User: The target is zebrafish leucine-rich repeat-containing protein 39 (lrrc39): MTGVTVCCGTVNSIKALWETRIKKTKDDLKKEKEQKDRRAVGRLTGAWEDRIILAKLKEKIVTEEGRVILRIEKEEWKTLPPALVQLSQIQEWQLHRIGLQRIPRFISSFQSLIVLDLSRNSVTEIPKEIGKLTRLRELLLSYNRVSYVPEELGCCENLEKLELAMNRDLDELPTQLSNLKKLSHLDLSMNQFTTIPDCVVNLPSLEWLDMGSNILETLPDNIHRMEKLHTLWLPRNELEYLPDNISRMKSLDTLVLSKNKLRDIPPLMEGMSNLRFVNFRDNPLTYDVTLPDLNEDVEEEENDREMFGREFMNFYIQEARKRGSQNFTSVLNVMLEGVSETA

The starting nanobody, numbered sequentially along its chain, is: EVQVVESGGGLVQPGGSLRLSCAASGFTFSSGSYAMVWYRQAPGNQHERVAIITSKGSTNYKDSVKGRFTISRDNAKNTGYLQMNSLKSEDTAVYYCAARYWSEYGWRPEYDYWGQGTQVTVSS

The two are predicted to dock like this:
């Protein structure tokens, strides 16, 4: 303030100095206002973009049979915007072929979710926040890139249906999955499982299991603990034998074992009275067995064809007993002759 | 040219060790969903699976080799390995490696790349 000295100059020189200061101050204030205005416009533009996105999402909501459903199909949404949280009362997500890469962590805000169907996307990870969805009944993630299932999925106590087919790097499950007391339907087909995980065997309510097109070589000896299992799909694996305890699976109605490496059929399977459909096609069974030709006077019903595998199974077991009994009798006779000679 | 090639076989005394290698060329294990599988075939016997390591590194072994054999893979070297310890005469066989591929449609036998085999002989 004391740095401006008015020399013995003219009035014009002093006037010019003050005019310069006034202009500078005016310019500074203008710059501050313009900066403030740009910040305000930016904040309004962001809120406006959120409203536009939310409006687009609201157009994707349908109501069917009293359920509020978010339905998007064949439209690119690699990520889901956070604004979606404002629609947290949605009960179903049906998001197919949208290229979704991640399940958002804000999924935990959707406490009303009953069905989460993200089939045929590019999801790589199930977030631990999935465990907050205690009303969830169906989680459908078939045809994705999930390689890891978090232990927190075991907290989804109402889960009844889990589909993880064609997640081509998936090869294990967390032990906590056995906590899913209501899980009745499990699809793990087309993955890299080398065995049926213990947590799957320990699922108390499981009724339907597909592990086809994996790399199973054996089944667990305790498979009979699956007391409610009525349908077991195991085609296109590398199974070499079945454990004897498979005959103790009293609820088993349907057993598909086509395209494996089975050499024999456990004889006790003949007593599986609930087994209605069984398929052993394309296995290198030890004995070459052909069912007797049907009498041309006997009409063949489609339902009889559905039972073809069971008729084949029983015939094979009986023929194996005959051929094994003949071999055993021959060996026993040689053994008895040898004992008699040494005695 | 797309192939896998085994190496490291040979003659060894009972109780000895060998390390088999399975080198891939024409494709990379990290570029897709590949499992590495070792099979063996002894004279007069059928082809049997010995060990498998999945694309994520999970392993499974035939009961007769558990605790003695270890399968591994090194994606940076595009090579799988089978470490065979405490070898027995029953382990004498030709050992084959295969790279098993999962596409968007799953696995099919025609997706596998098989090696030509390497002989392992366990004898006094």
């Amino acid at each position: 303030m004391t740095g401006v000295t008015v020399c013995c100059g003219t009035v014009n020189s002093i006037k010019a100095l003050w005019e310069t200061r006034i202009k500078k101050t005016k310019d500074d204030l203008k710059k501050e206002k313009e900066q403030k205005d740009r910040r305000a416009v930016g904040r309004l533009t962001g809120a406006w973009e959120d409203r536009i996105i939310l409006a687009k999402l609201k157009e994707k909501i349908v109501t069917e049979e009293g359920r509020v459903i978010l339905r998007i199909e064949k439209e690119e949404w690699k990520t889901l915007p956070p604004a979606l949280v404002q629609l947290s009362q949605i009960q179903e997500w049906q998001l197919h072929r949208i290229g979704l890469q991640r399940i958002p962590r804000f999924i935990s805000s959707f406490q009303s979710l009953i069905v989460l169907d993200l089939s045929r996307n590019s999801v790589t990870e199930i977030p631990k926040e999935i465990g907050k969805l205690t009303r969830l009944r169906e989680l459908l993630l078939s045809y994705n890139r999930v390689s890891y299932v978090p232990e927190e999925l075991g907290c989804c106590e109402n889960l009844e249906k889990l589909e993880l087919a064609m997640n081509r790097d998936l090869d294990e499950l967390p032990t906590q999955l056995s906590n899913l007391k209501k899980l009745s339907h499990l699809d793990l087909s087309m993955n890299q499982f080398t065995t049926i995980p213990d947590c799957v065997v320990n699922l108390p309510s499981l009724e339907w299991l597909d592990m086809g097109s994996n790399i199973l070589e054996t089944l667990p000896d305790n498979i009979h603990r699956m007391e409610k299992l009525h349908t077991l799909w195991l085609p296109r694996n590398e199974l070499e034998y079945l454990p004897d305890n498979i005959s103790r699976m009293k609820s088993l109605d349907t057993l598909v074992l086509s395209k494996n490496k089975l050499r024999d059929i456990p004889p006790l399977m003949e007593g599986m009275s609930n087994l209605r459909f069984v398929n052993f096609r394309d296995n290198p069974l030890t004995y070459d067995v052909t069912l007797p030709d049907l009498n041309e006077d006997v009409e063949e019903e489609e339902n009889d064809r559905e039972m073809f595998g069971r008729e084949f199974m029983n015939f094979y077991i009986q023929e194996a007993r005959k051929r094994g009994s003949q071999n055993f009798t021959s060996v026993l006779n040689v053994m008895l002759e040898g004992v008699s000679e040494t005695a | 040219e797309v192939q896998v090639v085994e190496s490291g076989g040979g003659l060894v005394q009972p109780g000895g060790s060998l390390r088999l290698s399975c080198a891939a060329s024409g494709f990379t294990f990290s570029s897709g969903s590949y499992a590495m599988v070792w099979y063996r075939q002894a004279p007069g016997n059928q082809h049997e699976r010995v060990a498998i390591i999945t694309s994520k590194g999970s392993t499974n072994y035939k009961d007769s080799v558990k605790g003695r054999f270890t399968i591994s893979r090194d994606n940076a070297k595009n090579t799988g390995y089978l470490q065979m310890n405490s070898l027995k005469s029953e382990d004498t066989a030709v050992y084959y490696c295969a790279a098993r591929y999962w596409s968007e449609y799953g696995w099919r036998p025609e997706y596998d790349y098989w090696g030509q085999g390497t002989q392992v002989t366990v004898s006094s």

All structures and effects on binding here are a model's predictions, not measurements.

Rate T54A+W102V in the binder as positive, negative, or null for affinity.

Advisor: Strongly negative, the prediction says, so the starting design remains the incumbent. In CDR3, W102 lies against target R168, N191, Q192 and I215 and hydrogen-bonds to the N191 backbone. Valine reaches only R168 and Q192. In CDR2, alanine lacks the hydroxyl that links T54 to target D171, and binder K56 also loses its salt bridge to D171. Either mutation could account for the damage.

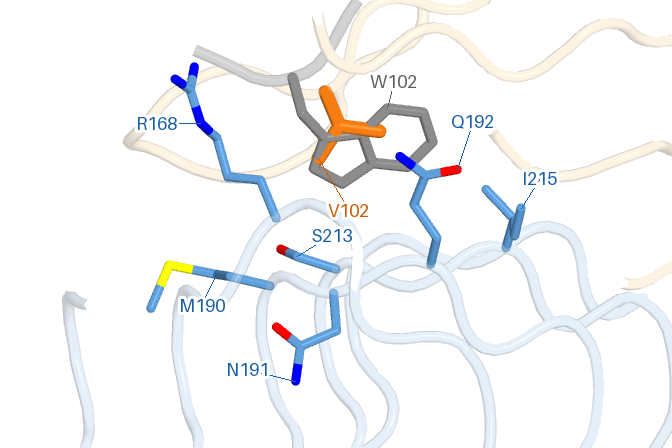
W102V, with the old side chain gray, the new one orange, and target residues including R168, N191, Q192 and I215 blue. The close-ups each come from a single predicted structure, whose polar contacts are dashed; the text counts only contacts that most of the models share.

User: Does V37A+A98V make the binder bind the target better?

Advisor: Yes, predicted binding goes up, and this becomes the incumbent. Neither position 37 in CDR1 nor 98 in CDR3 consistently touches the target, before or after. Binder K62 gains a salt bridge to target E217, so the effect may be indirect, perhaps through the nanobody's internal packing.

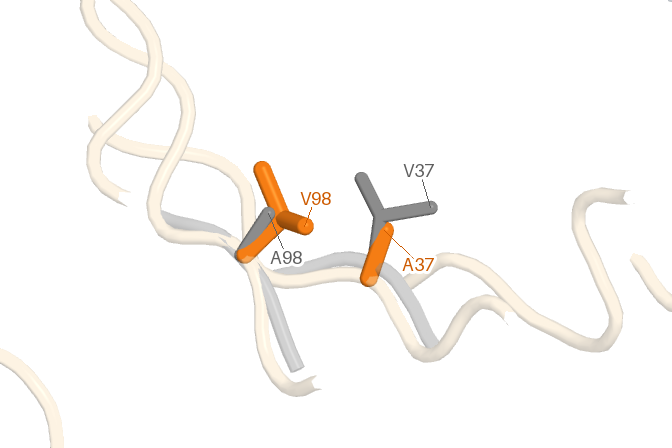
V37A+A98V, with no target residue near enough to draw.

User: Gain, loss or no change from A37M+V98A?

Advisor: A slight predicted loss, so A37 and V98 stay. Both positions still lack stable target contacts. Elsewhere, binder W102 slips off target N191, while binder Q46 and I52 settle against target R263 and T194, respectively. These mixed shifts offer no clear explanation.

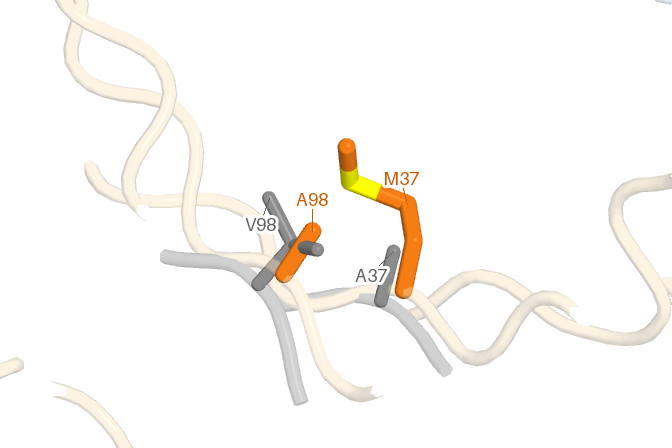
A37M+V98A, with no target residue in drawing range.

User: What consequence does S58N+V98A+W107L have for binding?

Advisor: Essentially none is predicted, and the incumbent stands. In CDR2, N58 keeps serine's hydrogen bond to target D171 and also rests against that residue. In CDR3, W107 only grazes target N214 and R236, and leucine similarly grazes N214 and I215, so there may be little to lose there in this design.

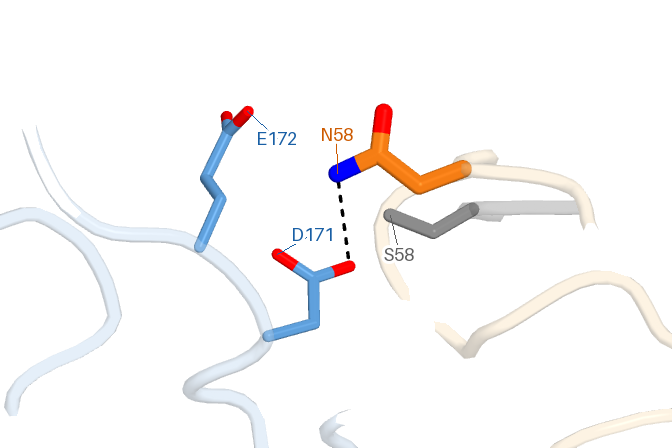
S58N beside target D171 and E172.

User: Does S58N+V98A+E104P render the binder less effective?

Advisor: No, it is modelled as about equally effective, and nothing carries forward. E104 in CDR3 brushes target Y143, M166 and R168, whereas proline sits against R168. N58 again adds contact with target D171. However, binder K56 loses its packing against target S147, as does binder W102 against target N191, so the changes may offset one another.

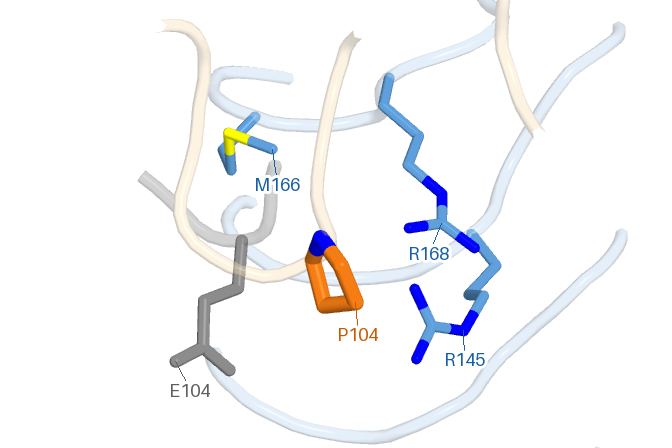
E104P with target R145, M166 and R168.

User: Quick sanity check on G32Y+S58N+V98A: gain, loss, or wash?

Advisor: A predicted loss, leaving the incumbent in place. N58 meets target D171 as before, and position 32 in CDR1 makes no lasting target contact as either residue. Since S58N+V98A appears in two neutral steps, suspicion falls on G32Y. The loop may need glycine's flexibility, but the contacts do not establish that.

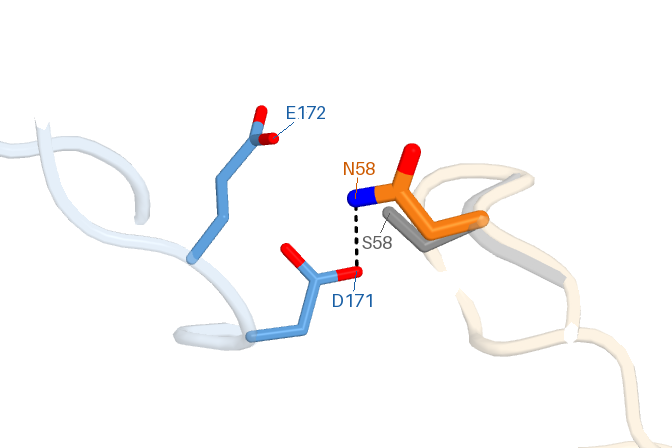
S58N next to target D171 and E172.

User: Rate S58N+K62R as positive, negative, or null for affinity.

Advisor: Slightly positive in the prediction, and both mutations join the incumbent. Framework R62 keeps lysine's salt bridges to target E217 and E240, while N58 adds packing to the hydrogen bond with target D171. Arginine's broad charged group may span two carboxylates more easily, although this step does not separate the two mutations.

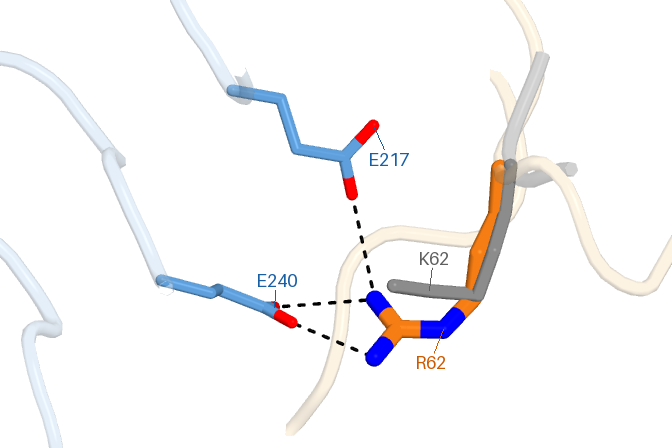
K62R with target E217 and E240.

User: Does N58M+R100Y improve binding?

Advisor: No, it is predicted to bind worse, and neither mutation is kept. Methionine touches target D171 but gives up the hydrogen bond. In CDR3, tyrosine still contacts target I215, but replaces the salt bridge from R100 to target E238 with a hydrogen bond and packing. Binder R49 and K56 also lose salt bridges to target E217 and E172, respectively. Poorer pairing with this acidic surface is a plausible cause.

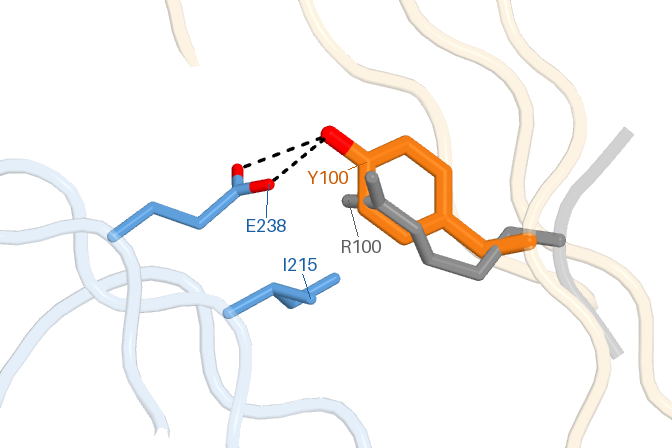
R100Y with target I215 and E238.

User: Gain, loss or no change from R100K+Y111L?

Advisor: A computed gain, giving a new incumbent. K100 lets go of target I215 but preserves the salt bridge to E238. Position 111 in CDR3 has no regular target contact either way. Binder W107 now rests on target N214, and binder R108 no longer sits near target R236, which may ease repulsion between their positive charges.

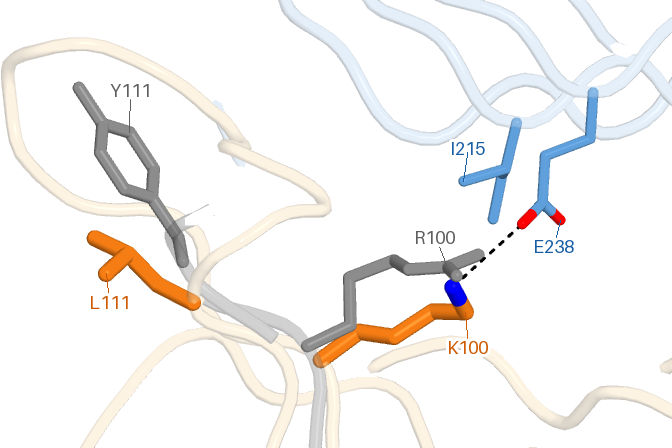
R100K+Y111L with target I215 and E238.

User: What does W107I do to binding?

Advisor: Predicted binding becomes weaker, so W107 stays. In this incumbent its ring lies across target N214, I215 and E238, while isoleucine reaches only S213. Binder R108 also returns to the vicinity of target R236, and binder N58 loses a hydrogen bond to target E172. The earlier neutral step containing W107L starts from a loosely engaged tryptophan, so the ring's value probably depends on how it is seated.

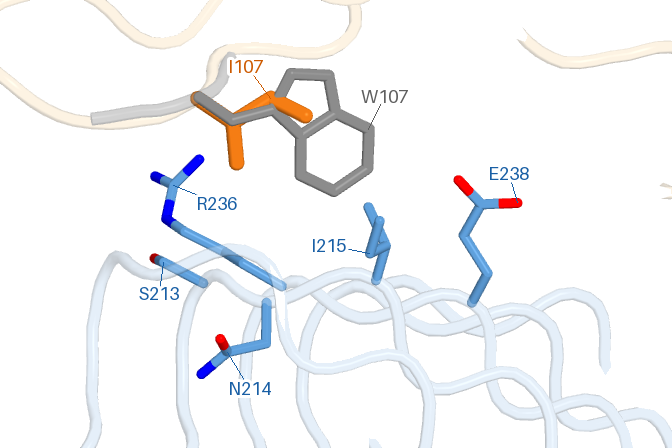
W107I among target S213, N214, I215, R236 and E238.

User: Does R62K+V98A+L111Y make the binder less effective?

Advisor: Yes, slightly, by prediction, and the incumbent holds. R62 pairs with both target E217 and E240, but lysine here retains only E240. Binder N58 loses its bond to target E172 too. Positions 98 and 111 remain without stable target contacts, so the lost polar links are a possible explanation.

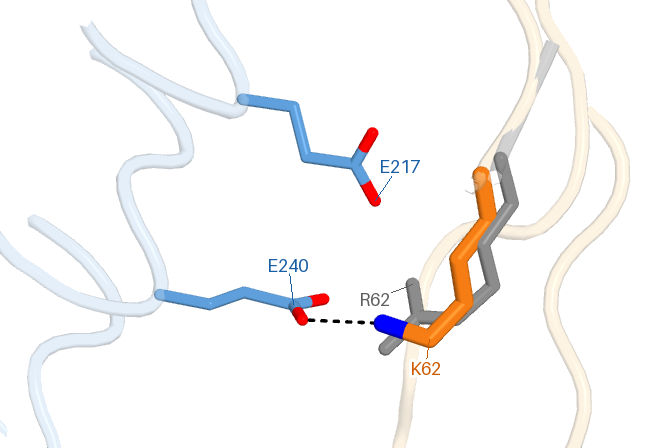
R62K with target E217 and E240.

User: Quick check on V98A+Y105T: gain, loss, or wash?

Advisor: A wash in the model, so the incumbent is unchanged. Position 105 in CDR3 only skims target M166 and M190, whether it is tyrosine or threonine. That suggests its aromatic ring contributes little to the interface.

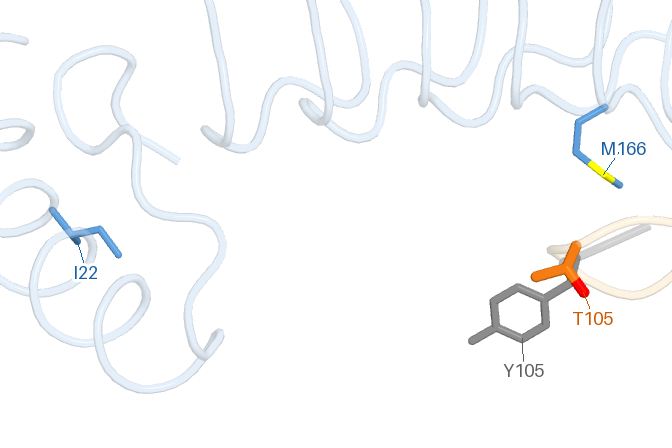
Y105T with target I22 and M166.

User: Is K56R+R62K+V98A positive, negative, or null for affinity?

Advisor: Null is the expectation, and none of the three is adopted. In CDR2, R56 preserves lysine's hydrogen bond to the target S147 backbone and its salt bridges to D171 and E172, while adding contact with D169. This time K62 reaches both target E217 and E240. Conserving the charge pairs probably makes these swaps tolerable.

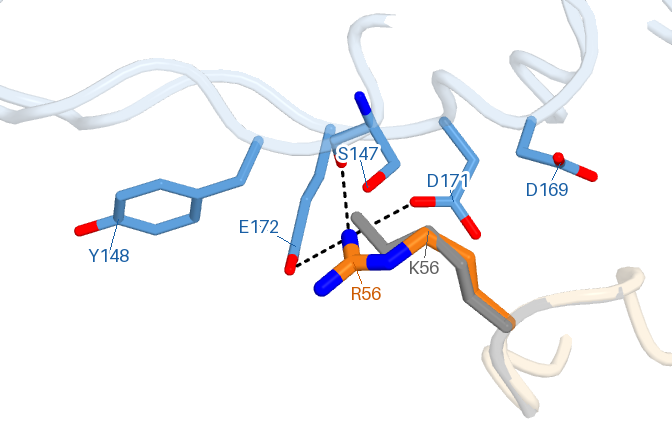
K56R with target S147, D169, D171 and E172.

User: Does V98A+L111Y make the binder bind better?

Advisor: No, predicted binding stays about the same, and the incumbent remains. Neither position engages the target steadily. Binder N58 loses its bond to target E172 and binder R108 approaches target R236, so neither feature seems decisive. The slightly weaker R62K+V98A+L111Y differs from this variant only at 62, suggesting a small advantage for arginine there.

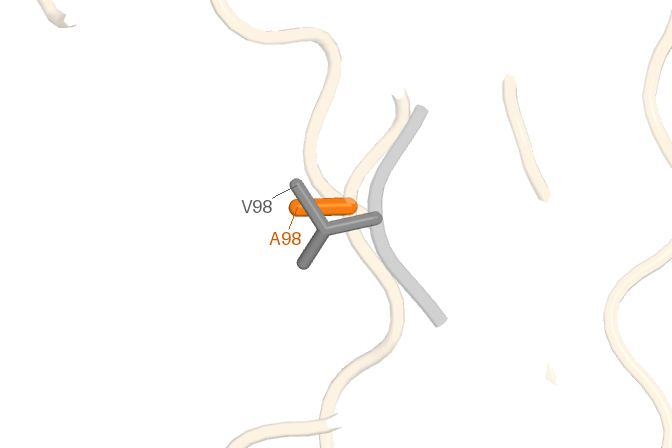
V98A, with no target residue close enough to show.

User: Which design is best overall?

Advisor: The incumbent carrying V37A+S58N+K62R+A98V+R100K+Y111L is predicted to bind far better than the start, with a confidently modelled interface.

Its sequence is: EVQVVESGGGLVQPGGSLRLSCAASGFTFSSGSYAMAWYRQAPGNQHERVAIITSKGNTNYRDSVKGRFTISRDNAKNTGYLQMNSLKSEDTAVYYCVAKYWSEYGWRPELDYWGQGTQVTVSS

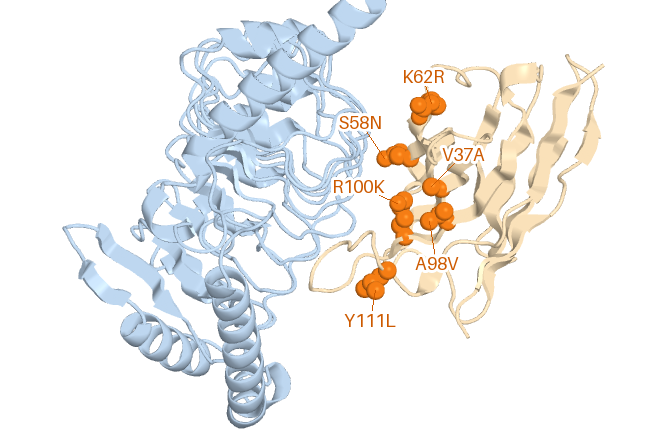
The whole final complex, with the target pale blue, the binder pale orange, and side chains that differ from the start as orange spheres.

User: What does this target want from a binder?

Advisor: The predictions favor hydrogen-bond donors and positive charges facing two acidic patches. At target D169, D171 and E172, that means small polar side chains at binder 54, 55 and 58, with lysine or arginine at 56. At target E217, E238 and E240, it means binder Y39 and R49 plus positive residues at 62 and 100. Arginine has a slight edge at 62, and the best design has lysine at 100.

Between the patches, the predictions favor broad aromatic rings: binder W102 against target R168, N191, Q192 and I215, and binder W107 once it is seated on target N214, I215 and E238. Away from the interface, binder A37 and V98 help as a pair, although several neutral variants lack V98.

The modelled results argue against shrinking a seated W107, shrinking T54 and W102 together, or removing the donor at 58 along with the charge at 100. More tentatively, they also argue against a bulky replacement for G32.